# Designing a minibinder for a DUF2267 domain-containing protein from Cytophagales

Target sequence: MVLDFEKYAMRGNEFIHQLEANLGVEDRAHAARILRSTFRVLRRHITTEESMQLLAQLPMALKAVYVDGWKLDDYPRVKNVDDFLVEIAEAEGSTAWRDFGCQEEILEAVKAVIRTMALYISQEEISHALGTLPKKINEALAKGVQV

Starting binder sequence: SEERRKQLRKIKKFAAFLMTTQVKRFGPGILDEVAAYDPENDDDDEDEEDSPEEKLRKRFVKLLKMVLKKQEKIEAELQ

Backbone model:
């Protein structure tokens, strides 16, 4: 079997382009920051098994983005939506205020990432992964994504 | 009247969100840590002996401090 890295890059670029559209931005770097921060926080709080199930359905380049820098460390359990959203902002860094003006914008950005993932991953698997999160967080992320 | 005023409103709202969330999660004492944190003299990398909660607390202190410093800079430019 021959690896085709140009094809992997093309499929990855298609994903990012779709994410830009779902975010309503015309800025690949902006979309990339949000994608990376969302993946980093998501993998902290769903099980490793669920992460593997999501990865199985993502384009090859997106698998790399998801696992980049992943250490299997203990993370404190998030209790509520706002704690989850602050972790997204922290993962992005001190310039996150440029991408987000408020917690609602962070939430909508995360939902846009999930909606883009749903182009590749079955709704059943996305629902299963989100179901491993605390109930309030699951409900907040699922609203408007499964339509 | 300028992009700076829009940025100031945005970063103030973001900082308020961080403050409210951090105080709720870690208690009001975290704001004293933010006030005391010096990013120019940050020799306190995460200690491997720190609990996961303490590691996260330190990251949140750094985040809020940097955001507040940026807010102060924007405010000064509008003076």
């Amino acid at each position: 079997m021959v690896l085709d890295f140009e094809k992997y890059a093309m499929r990855g670029n298609e994903f990012i382009h779709q994410l830009e559209a779902n975010l309503g931005v015309e800025d690949r770097a902006h979309a990339a920051r949000i994608l990376r921060s969302t993946f980093r926080v998501l993998r902290r709080h769903i099980t490793t098994e669920e992460s593997m199930q999501l990865l199985a359905q993502l384009p090859m380049a997106l698998k790399a983005v998801y696992v980049d820098g992943w250490k299997l460390d203990d993370y404190p359990r998030v209790k509520n939506v706002d704690d989850f959203l602050v972790e997204i902002a922290e993962a992005e860094g001190s310039t996150a205020w440029r991408d987000f003006g408020c917690q609602e914008e962070i939430l909508e950005a995360v939902k846009a990432v999930i909606r883009t993932m749903a182009l590749y991953i079955s709704q059943e698997e996305i629902s299963h992964a989100l179901g491993t999160l605390p109930k309030k967080i699951n409900e907040a992320l699922a609203k408007g994504v499964q339509v | 009247s300028e992009e700076r005023r829009k940025q100031l409103r945005k970063i103030k709202k973001f900082a308020a969100f961080l403050m409210t969330t951090q105080v709720k999660r870690f208690g009001p004492g975290i704001l004293d840590e933010v006030a005391a944190y010096d990013p120019e003299n940050d020799d306190d990398d995460e200690d491997e002996e720190d609990s996961p909660e303490e590691k996260l607390r330190k990251r949140f202190v750094k985040l809020l401090k940097m955001v507040l410093k940026k807010q102060e800079k924007i405010e000064a430019e509008l003076q």

All structures and outcomes here are computed predictions, plausible but unverified by measurement.

## 1. K10D+L56Y

Should we worry that K10D+L56Y might wreck binding?

Result: Yes, binding is predicted to be far worse than for the template, the best design so far, which here is the starting binder. In binder helix 1, K10 lies against target R98 and G101 and hydrogen-bonds to the R98 backbone; D10 only grazes G101. In helix 3, Y56 keeps leucine's contact with target P76 and also reaches E87, which loses its salt bridge to binder R25. Either edit could be responsible, and neither is kept.

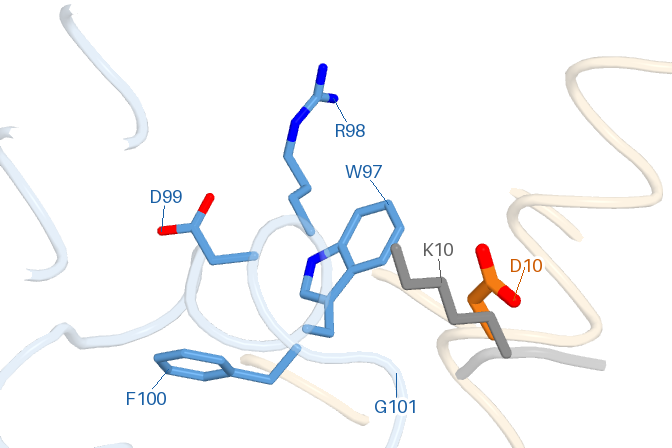
K10D, with the old side chain in gray, the new one in orange, and target residues W97 through G101 in blue. Each close-up shows one of several predicted models, with close polar atoms joined by dashes; a bond that most other predictions lack is treated as absent in the text.

## 2. R25Y

Would the R25Y variant be preferred over the template for engaging the target?

Result: No, the template is predicted to bind far better. R25, in binder helix 1, forms salt bridges with target D83 and E87. Tyrosine lacks the charge to do so, a plausible cause, although the variant cannot be placed reliably enough to read its contacts.

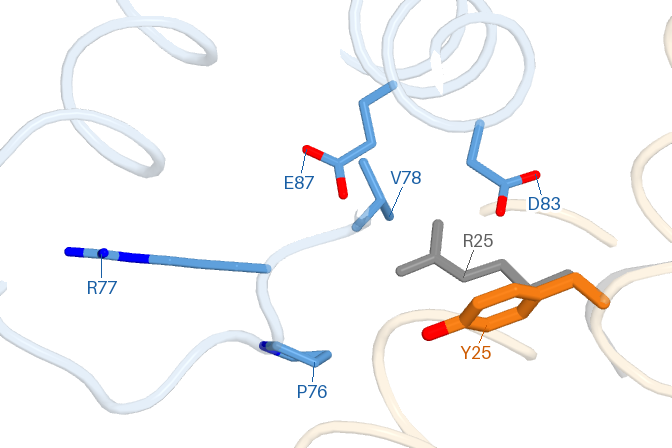
R25Y beside target P76, R77, V78, D83 and E87.

## 3. T21K

Does T21K give the target a stronger partner than the template?

Result: No, a weaker one is predicted, so T21 stays. Like threonine, lysine at this helix 1 position touches target D82 and V86, and it adds a salt bridge to D82 and a hydrogen bond to Q103. However, binder K10, F17 and L18 lose contact with target G101, D82 and V86, respectively. The longer side chain may cost more in neighboring packing than its polar bonds repay.

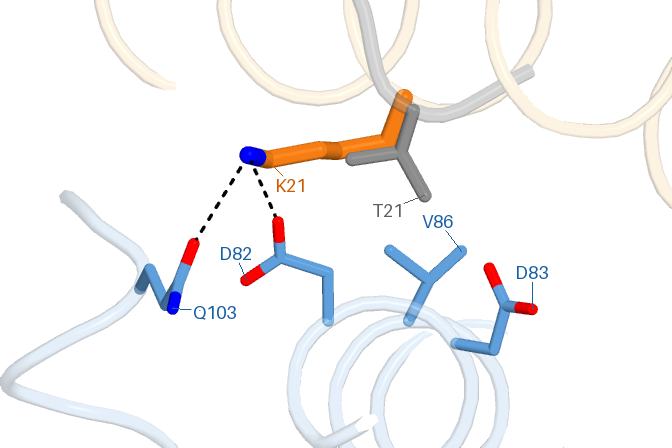
T21K with target D82, D83, V86 and Q103.

## 4. Q7L+F17D

What is the binding outcome of Q7L+F17D?

Result: A large predicted reduction, and both helix 1 edits are dropped. Binder L7 meets target W97 much as glutamine does. Binder F17 rests against target D82, V86 and Q103, whereas D17 makes only a backbone hydrogen bond with Q103. Trading a ring for a negative charge beside an acidic surface is the likelier cause, though F17D is not tested alone.

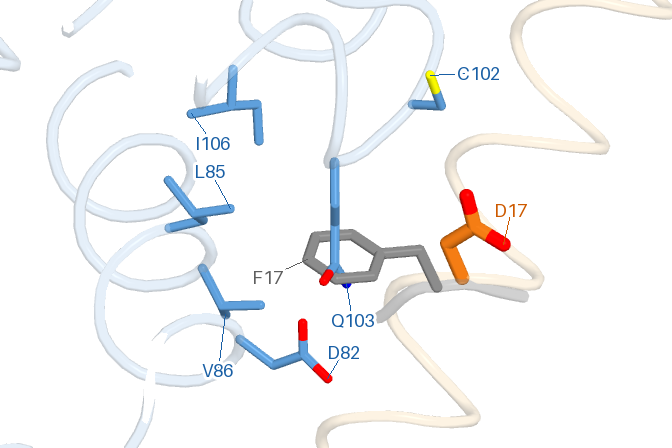
F17D among target D82, L85, V86, C102, Q103 and I106.

## 5. K70E

Does K70E make this design a weaker binder of the target?

Result: Not weaker; it is predicted to be stronger, in fact, and becomes the template. In binder helix 3, K70 leans on target W97 but sits near the positive charge of target R98. Glutamate keeps the W97 contact and forms a salt bridge with R98, so the gain probably comes from turning repulsion into attraction.

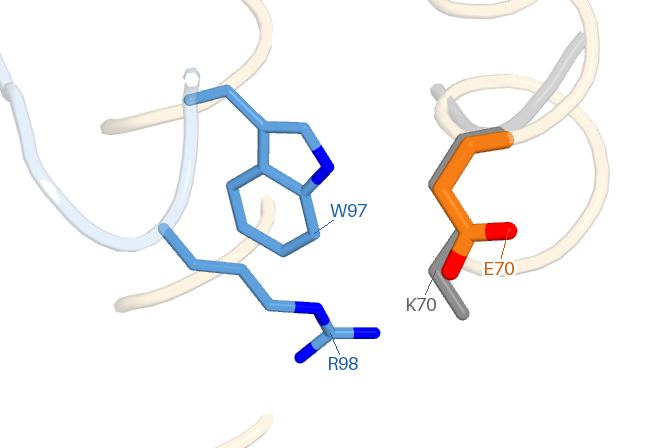
K70E next to target W97 and R98.

## 6. D47N

Is there reason to fear that D47N might ruin binding?

Result: No, it seems to leave predicted binding alone, and the template keeps D47. Neither aspartate nor asparagine at this binder loop position makes lasting contact with the target, which probably explains why the charge matters little.

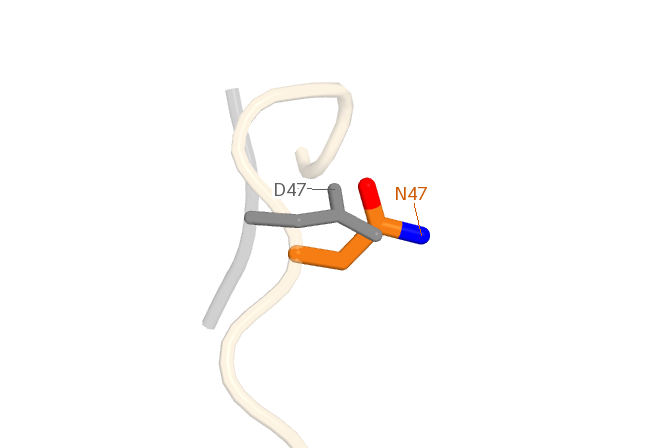
D47N, with no target residue near enough to draw.

## 7. R25M

Would the R25M variant be favored over the template as a binder?

Result: No, the template binds far better in the prediction. Binder M25 still touches target D83, but cannot form arginine's salt bridges to D83 and E87. Binder K10 also loses contact with target F100. Together with R25Y, this suggests that the acidic patch needs a positive charge, for which bulk is no substitute.

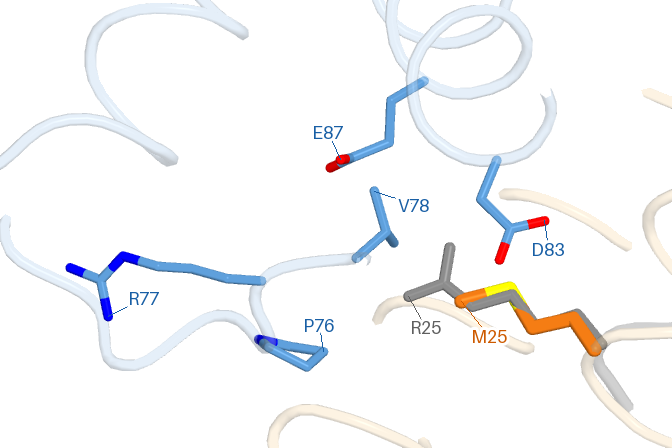
R25M near target P76, R77, V78, D83 and E87.

## 8. I11T

Would the target find a stronger partner in I11T than in the template?

Result: No, the modelled partner is weaker, and I11 stays. Both side chains at this helix 1 position touch target W97, but threonine is smaller and more polar. Binder I74 also loses W97, and binder E70 loses its salt bridge to target R98. Isoleucine may help hold both binder helices snugly around the tryptophan.

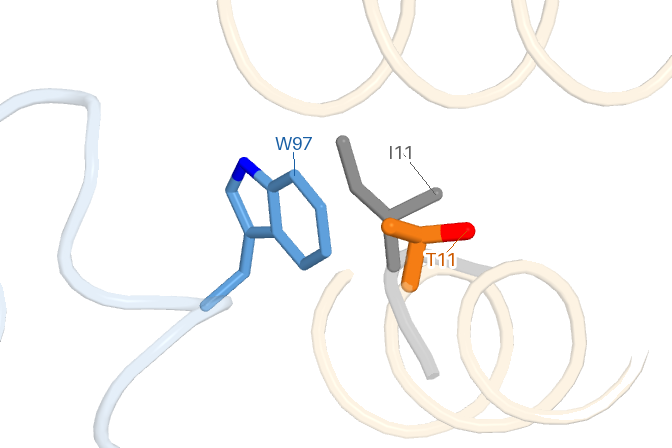
I11T beside target W97.

## 9. Q22I+E70K

How does binding fare with Q22I+E70K?

Result: No meaningful shift is predicted, so the template stands. Binder position 22, in helix 1, has no persistent target contact before or after. E70K replaces the salt bridge to target R98 with like charges, and binder R25 lets go of target D83. The contacts do not explain why these losses cost so little; Q22I might compensate, but it is not tested alone.

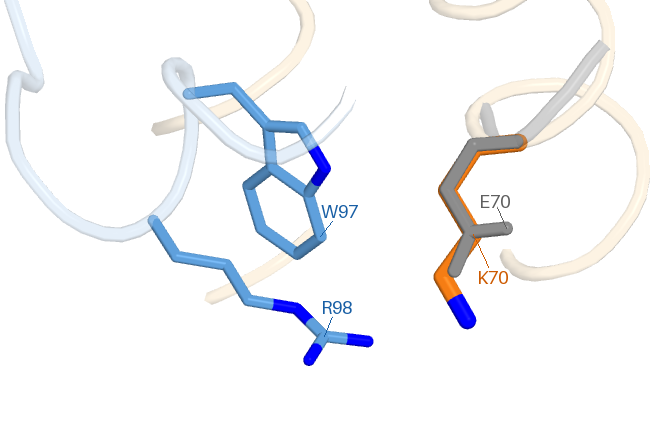
E70K with target W97 and R98.

## 10. I11Y+V67S

Does I11Y+V67S weaken the binder's hold on the target?

Result: Yes, it is predicted to be a far weaker binder, and neither edit is kept. Binder Y11 still meets target W97, while position 67 in helix 3 goes from brushing target S94 to touching W97 too. Meanwhile, binder Q7 loses W97 and binder R25 loses its salt bridge to target D83. Tyrosine may crowd the site, or serine may support the helix less well; the two effects cannot be separated.

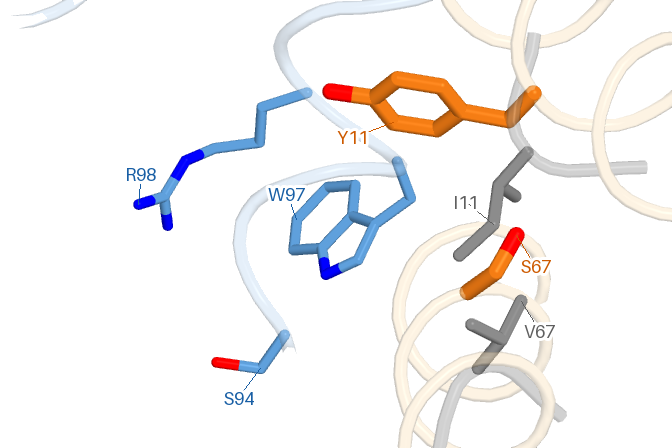
I11Y+V67S around target S94, W97 and R98.

## 11. R25Y+E70W

Should we be concerned that R25Y+E70W might spoil binding?

Result: Yes, binding is predicted to worsen greatly, and the template stays. The edits remove the binder charges that pair with target D83 and E87 at one site and R98 at another. No dependable bound arrangement emerges, so the new contacts are unknown. R25Y is very damaging alone, which leaves the share of E70W uncertain.

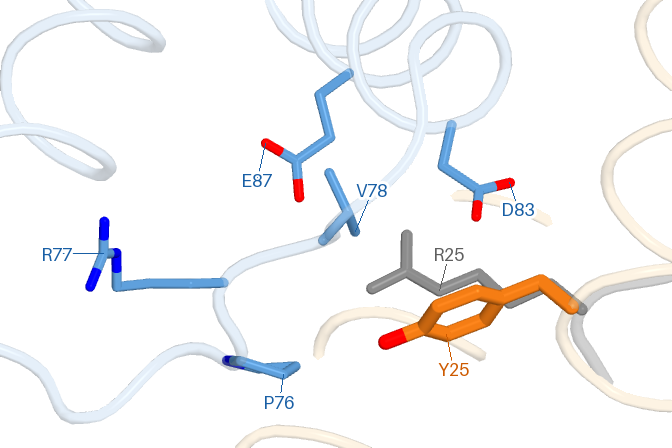
R25Y alongside target P76, R77, V78, D83 and E87.

## 12. F17W

Would the F17W variant be chosen over the template for engaging the target?

Result: No; neither is predicted to bind better, so F17 remains. Binder W17 keeps contact with target V86 and Q103, reaches L85 and I106, and hydrogen-bonds to D82. Against that, binder K13 loses target C102 and binder F14 loses target A89. The site appears to accept either aromatic ring, with gains and losses perhaps cancelling.

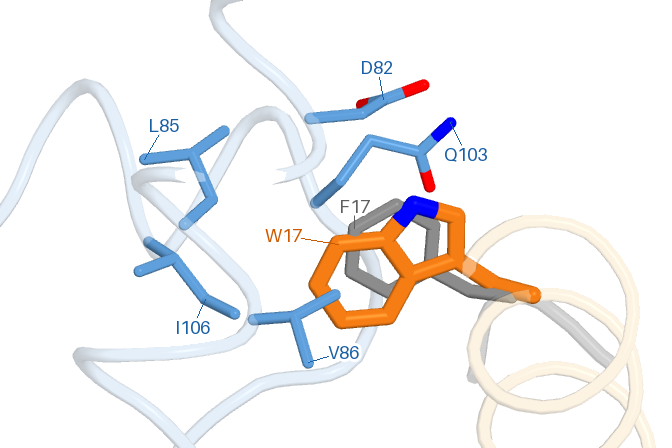
F17W among target D82, L85, V86, Q103 and I106.

## 13. L63F

Does L63F offer the target a stronger partner than the template does?

Result: Yes, a stronger partner is predicted, and L63F joins K70E in the template. In binder helix 3, leucine touches target E90, while phenylalanine spans A89, E90 and G93. Alanine and glycine leave room on a helix surface, and the broad ring probably fills it better. Binder M66 also gains contact with target G93, and binder K55 with target Y75.

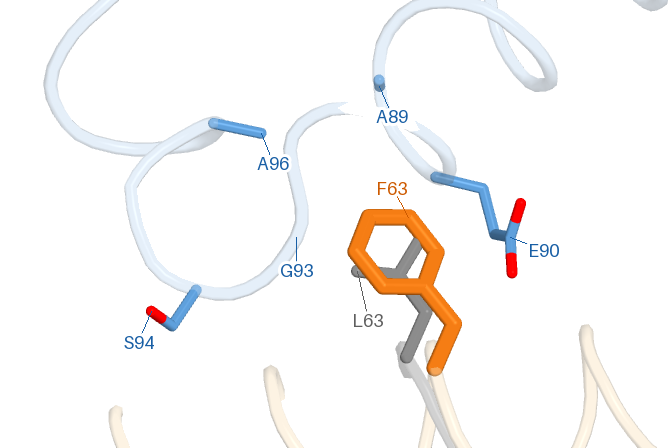
L63F with target A89, E90, G93, S94 and A96.

## 14. T21V+E49D

What happens to binding with T21V+E49D?

Result: The prediction shows no meaningful shift, and neither edit is carried forward. Binder V21 retains threonine's contacts with target D82 and V86 and adds D83. Binder loop position 49 has no sustained target contact with either acid. Since valine resembles threonine in shape and lysine fares worse, compact size seems more important at position 21 than the hydroxyl.

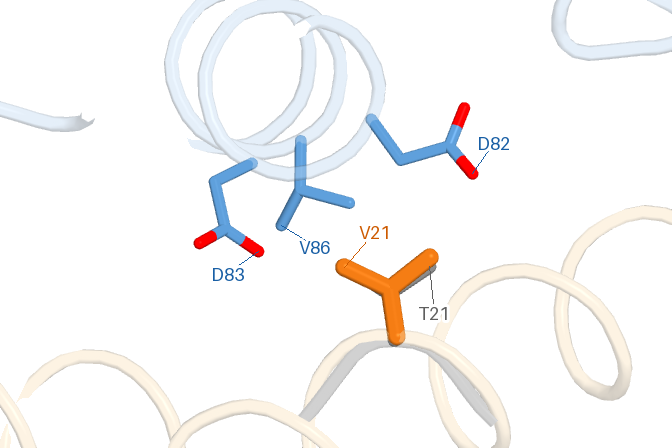
T21V beside target D82, D83 and V86.

## 15. Q22M+F60W

Is the binder any weaker with Q22M+F60W?

Result: No, it is computed to be stronger, and both edits enter the template. In binder helix 3, F60 lies against target V86, E87 and E90; W60 covers D83, V86 and E87 and hydrogen-bonds to E87. That glutamate also swaps its salt bridge from binder R25 to binder R59. Binder Q22 skims target V86 in the old template, whereas M22 makes no lasting contact. Tryptophan, a large ring with a hydrogen-bond donor, offers a plausible explanation, but no variant isolates it.

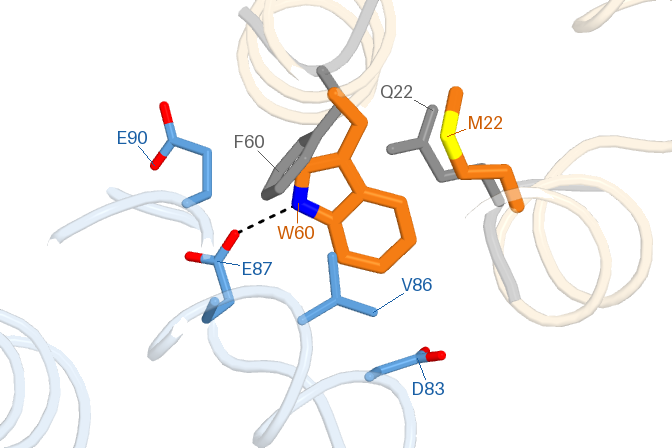
Q22M+F60W with target D83, V86, E87 and E90.

## 16. W60K

Should we worry that W60K might damage binding?

Result: Yes, binding is expected to worsen, so W60 stays. Binder K60 forms a salt bridge with target E90 but gives up the ring's contacts with D83, V86 and E87, including the hydrogen bond. Binder F63 also loses target A89. Even on this acidic surface, a new charge pair apparently cannot replace aromatic packing.

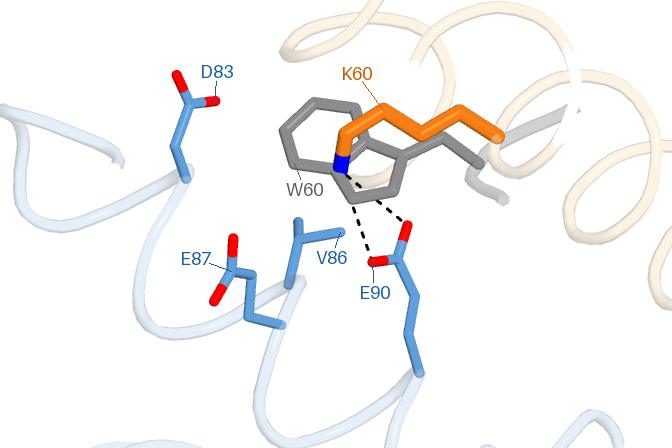
W60K near target D83, V86, E87 and E90.

## 17. M66R

Would the M66R variant engage the target better than the template?

Result: No; predicted binding is about equal, and M66 is retained. In binder helix 3, methionine rests on target G93 and S94, while arginine scarcely reaches S94. Binder K10 gains contact with target W97. Either that offsets the loss, or the methionine contacts contribute little.

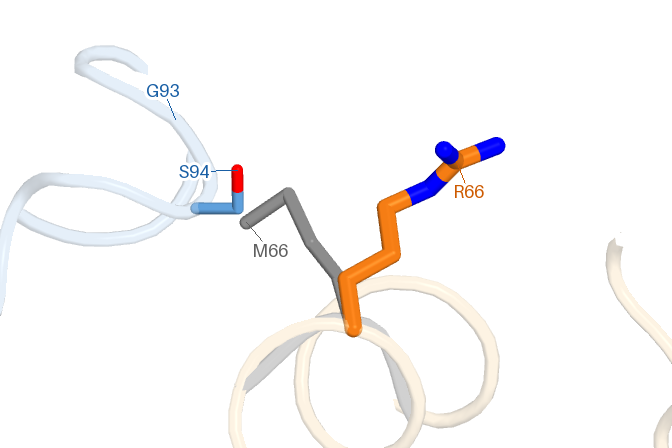
M66R beside target G93 and S94.

## 18. Q7K

Does the target get a stronger partner from Q7K than from the template?

Result: No, an equivalent one is predicted, and Q7 stays. Both glutamine and lysine lie against target W97 from binder helix 1. The contact probably relies on the carbon chain they have in common more than on the group at its tip.

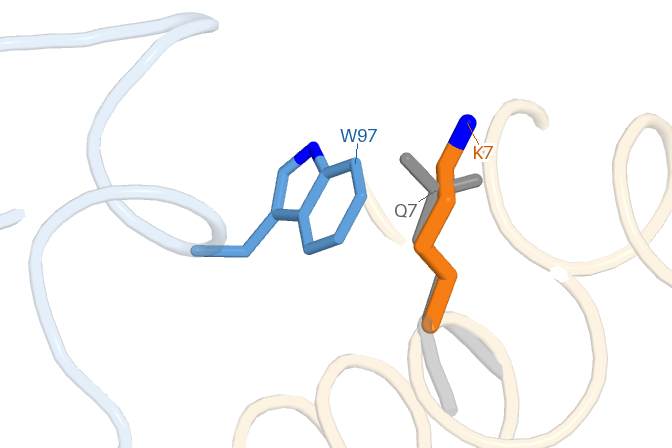
Q7K next to target W97.

## 19. R59M+E70R

What is the outcome of R59M+E70R for binding?

Result: A large predicted reduction, with the binder sitting differently on the target; neither helix 3 edit is kept. Binder R59 touches target Y75 and forms salt bridges with E87 and E90, despite lying near target R44. M59 merely touches target E90 and G93. Binder R70 hydrogen-bonds to the backbone of target W97 but lacks glutamate's salt bridge to R98. Losing charge pairs at both sites may explain the shift, though neither edit is isolated.

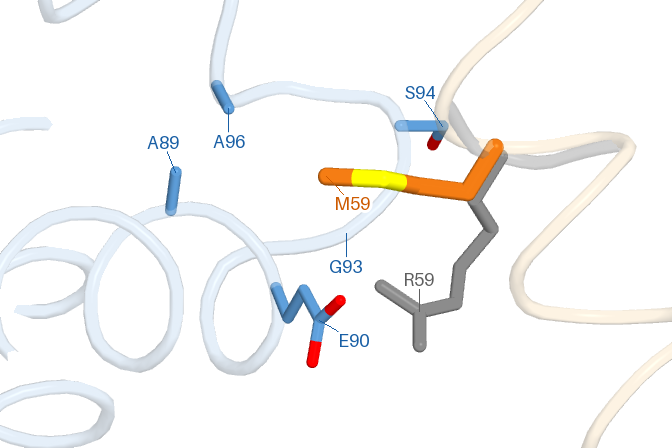
R59M, with the old binder overlaid on the new pose, near target A89, E90, G93, S94 and A96.

## The final design

The best design is variant 15, which carries Q22M+F60W+L63F+K70E. It is predicted to bind far better than the starting binder, and its interface is modelled with confidence.

Final binder sequence: SEERRKQLRKIKKFAAFLMTTMVKRFGPGILDEVAAYDPENDDDDEDEEDSPEEKLRKRWVKFLKMVLKEQEKIEAELQ

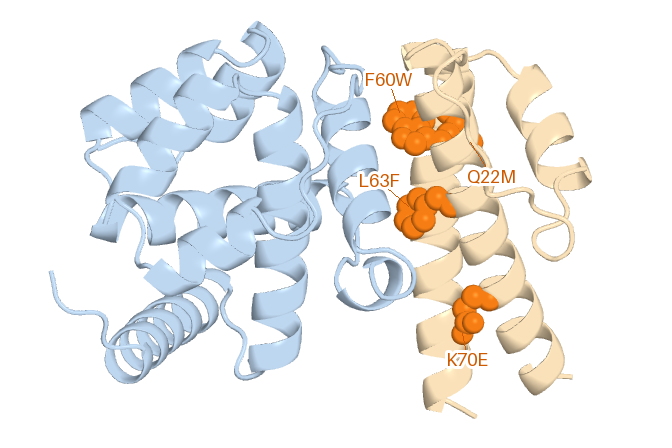
The final complex, with the target in pale blue, the binder in pale orange, and side chains that differ from the start as orange spheres.

## What this target wants from a binder

The predictions favor two binder helices that lay nonpolar side chains along the target's acidic helix. Binder F14, F17, L18, W60 and F63 cover the surface around target V86, A89 and G93. Position 17 accepts phenylalanine or tryptophan, position 63 prefers phenylalanine to leucine, and position 60 prefers tryptophan to lysine. Position 21 suits a compact threonine or valine. Binder I11 and I74 meet target W97, and isoleucine is the best-supported choice at 11.

Around this packing, the predictions favor complementary charges: binder R25 for target D83, binder R59 for target E87 and E90, and binder E70 for target R98. The case is clearest for R25, since R59 is changed only in a pair and reversing E70 alongside Q22I has little effect. Binder positions 7 and 66 and loop positions 47 and 49 appear tolerant.

The predictions argue against neutral replacements for binder R25, lysine at 21 or 60, threonine at 11 and, probably, aspartate at 10 or 17. A new salt bridge is expected to help most when it preserves the packing around it.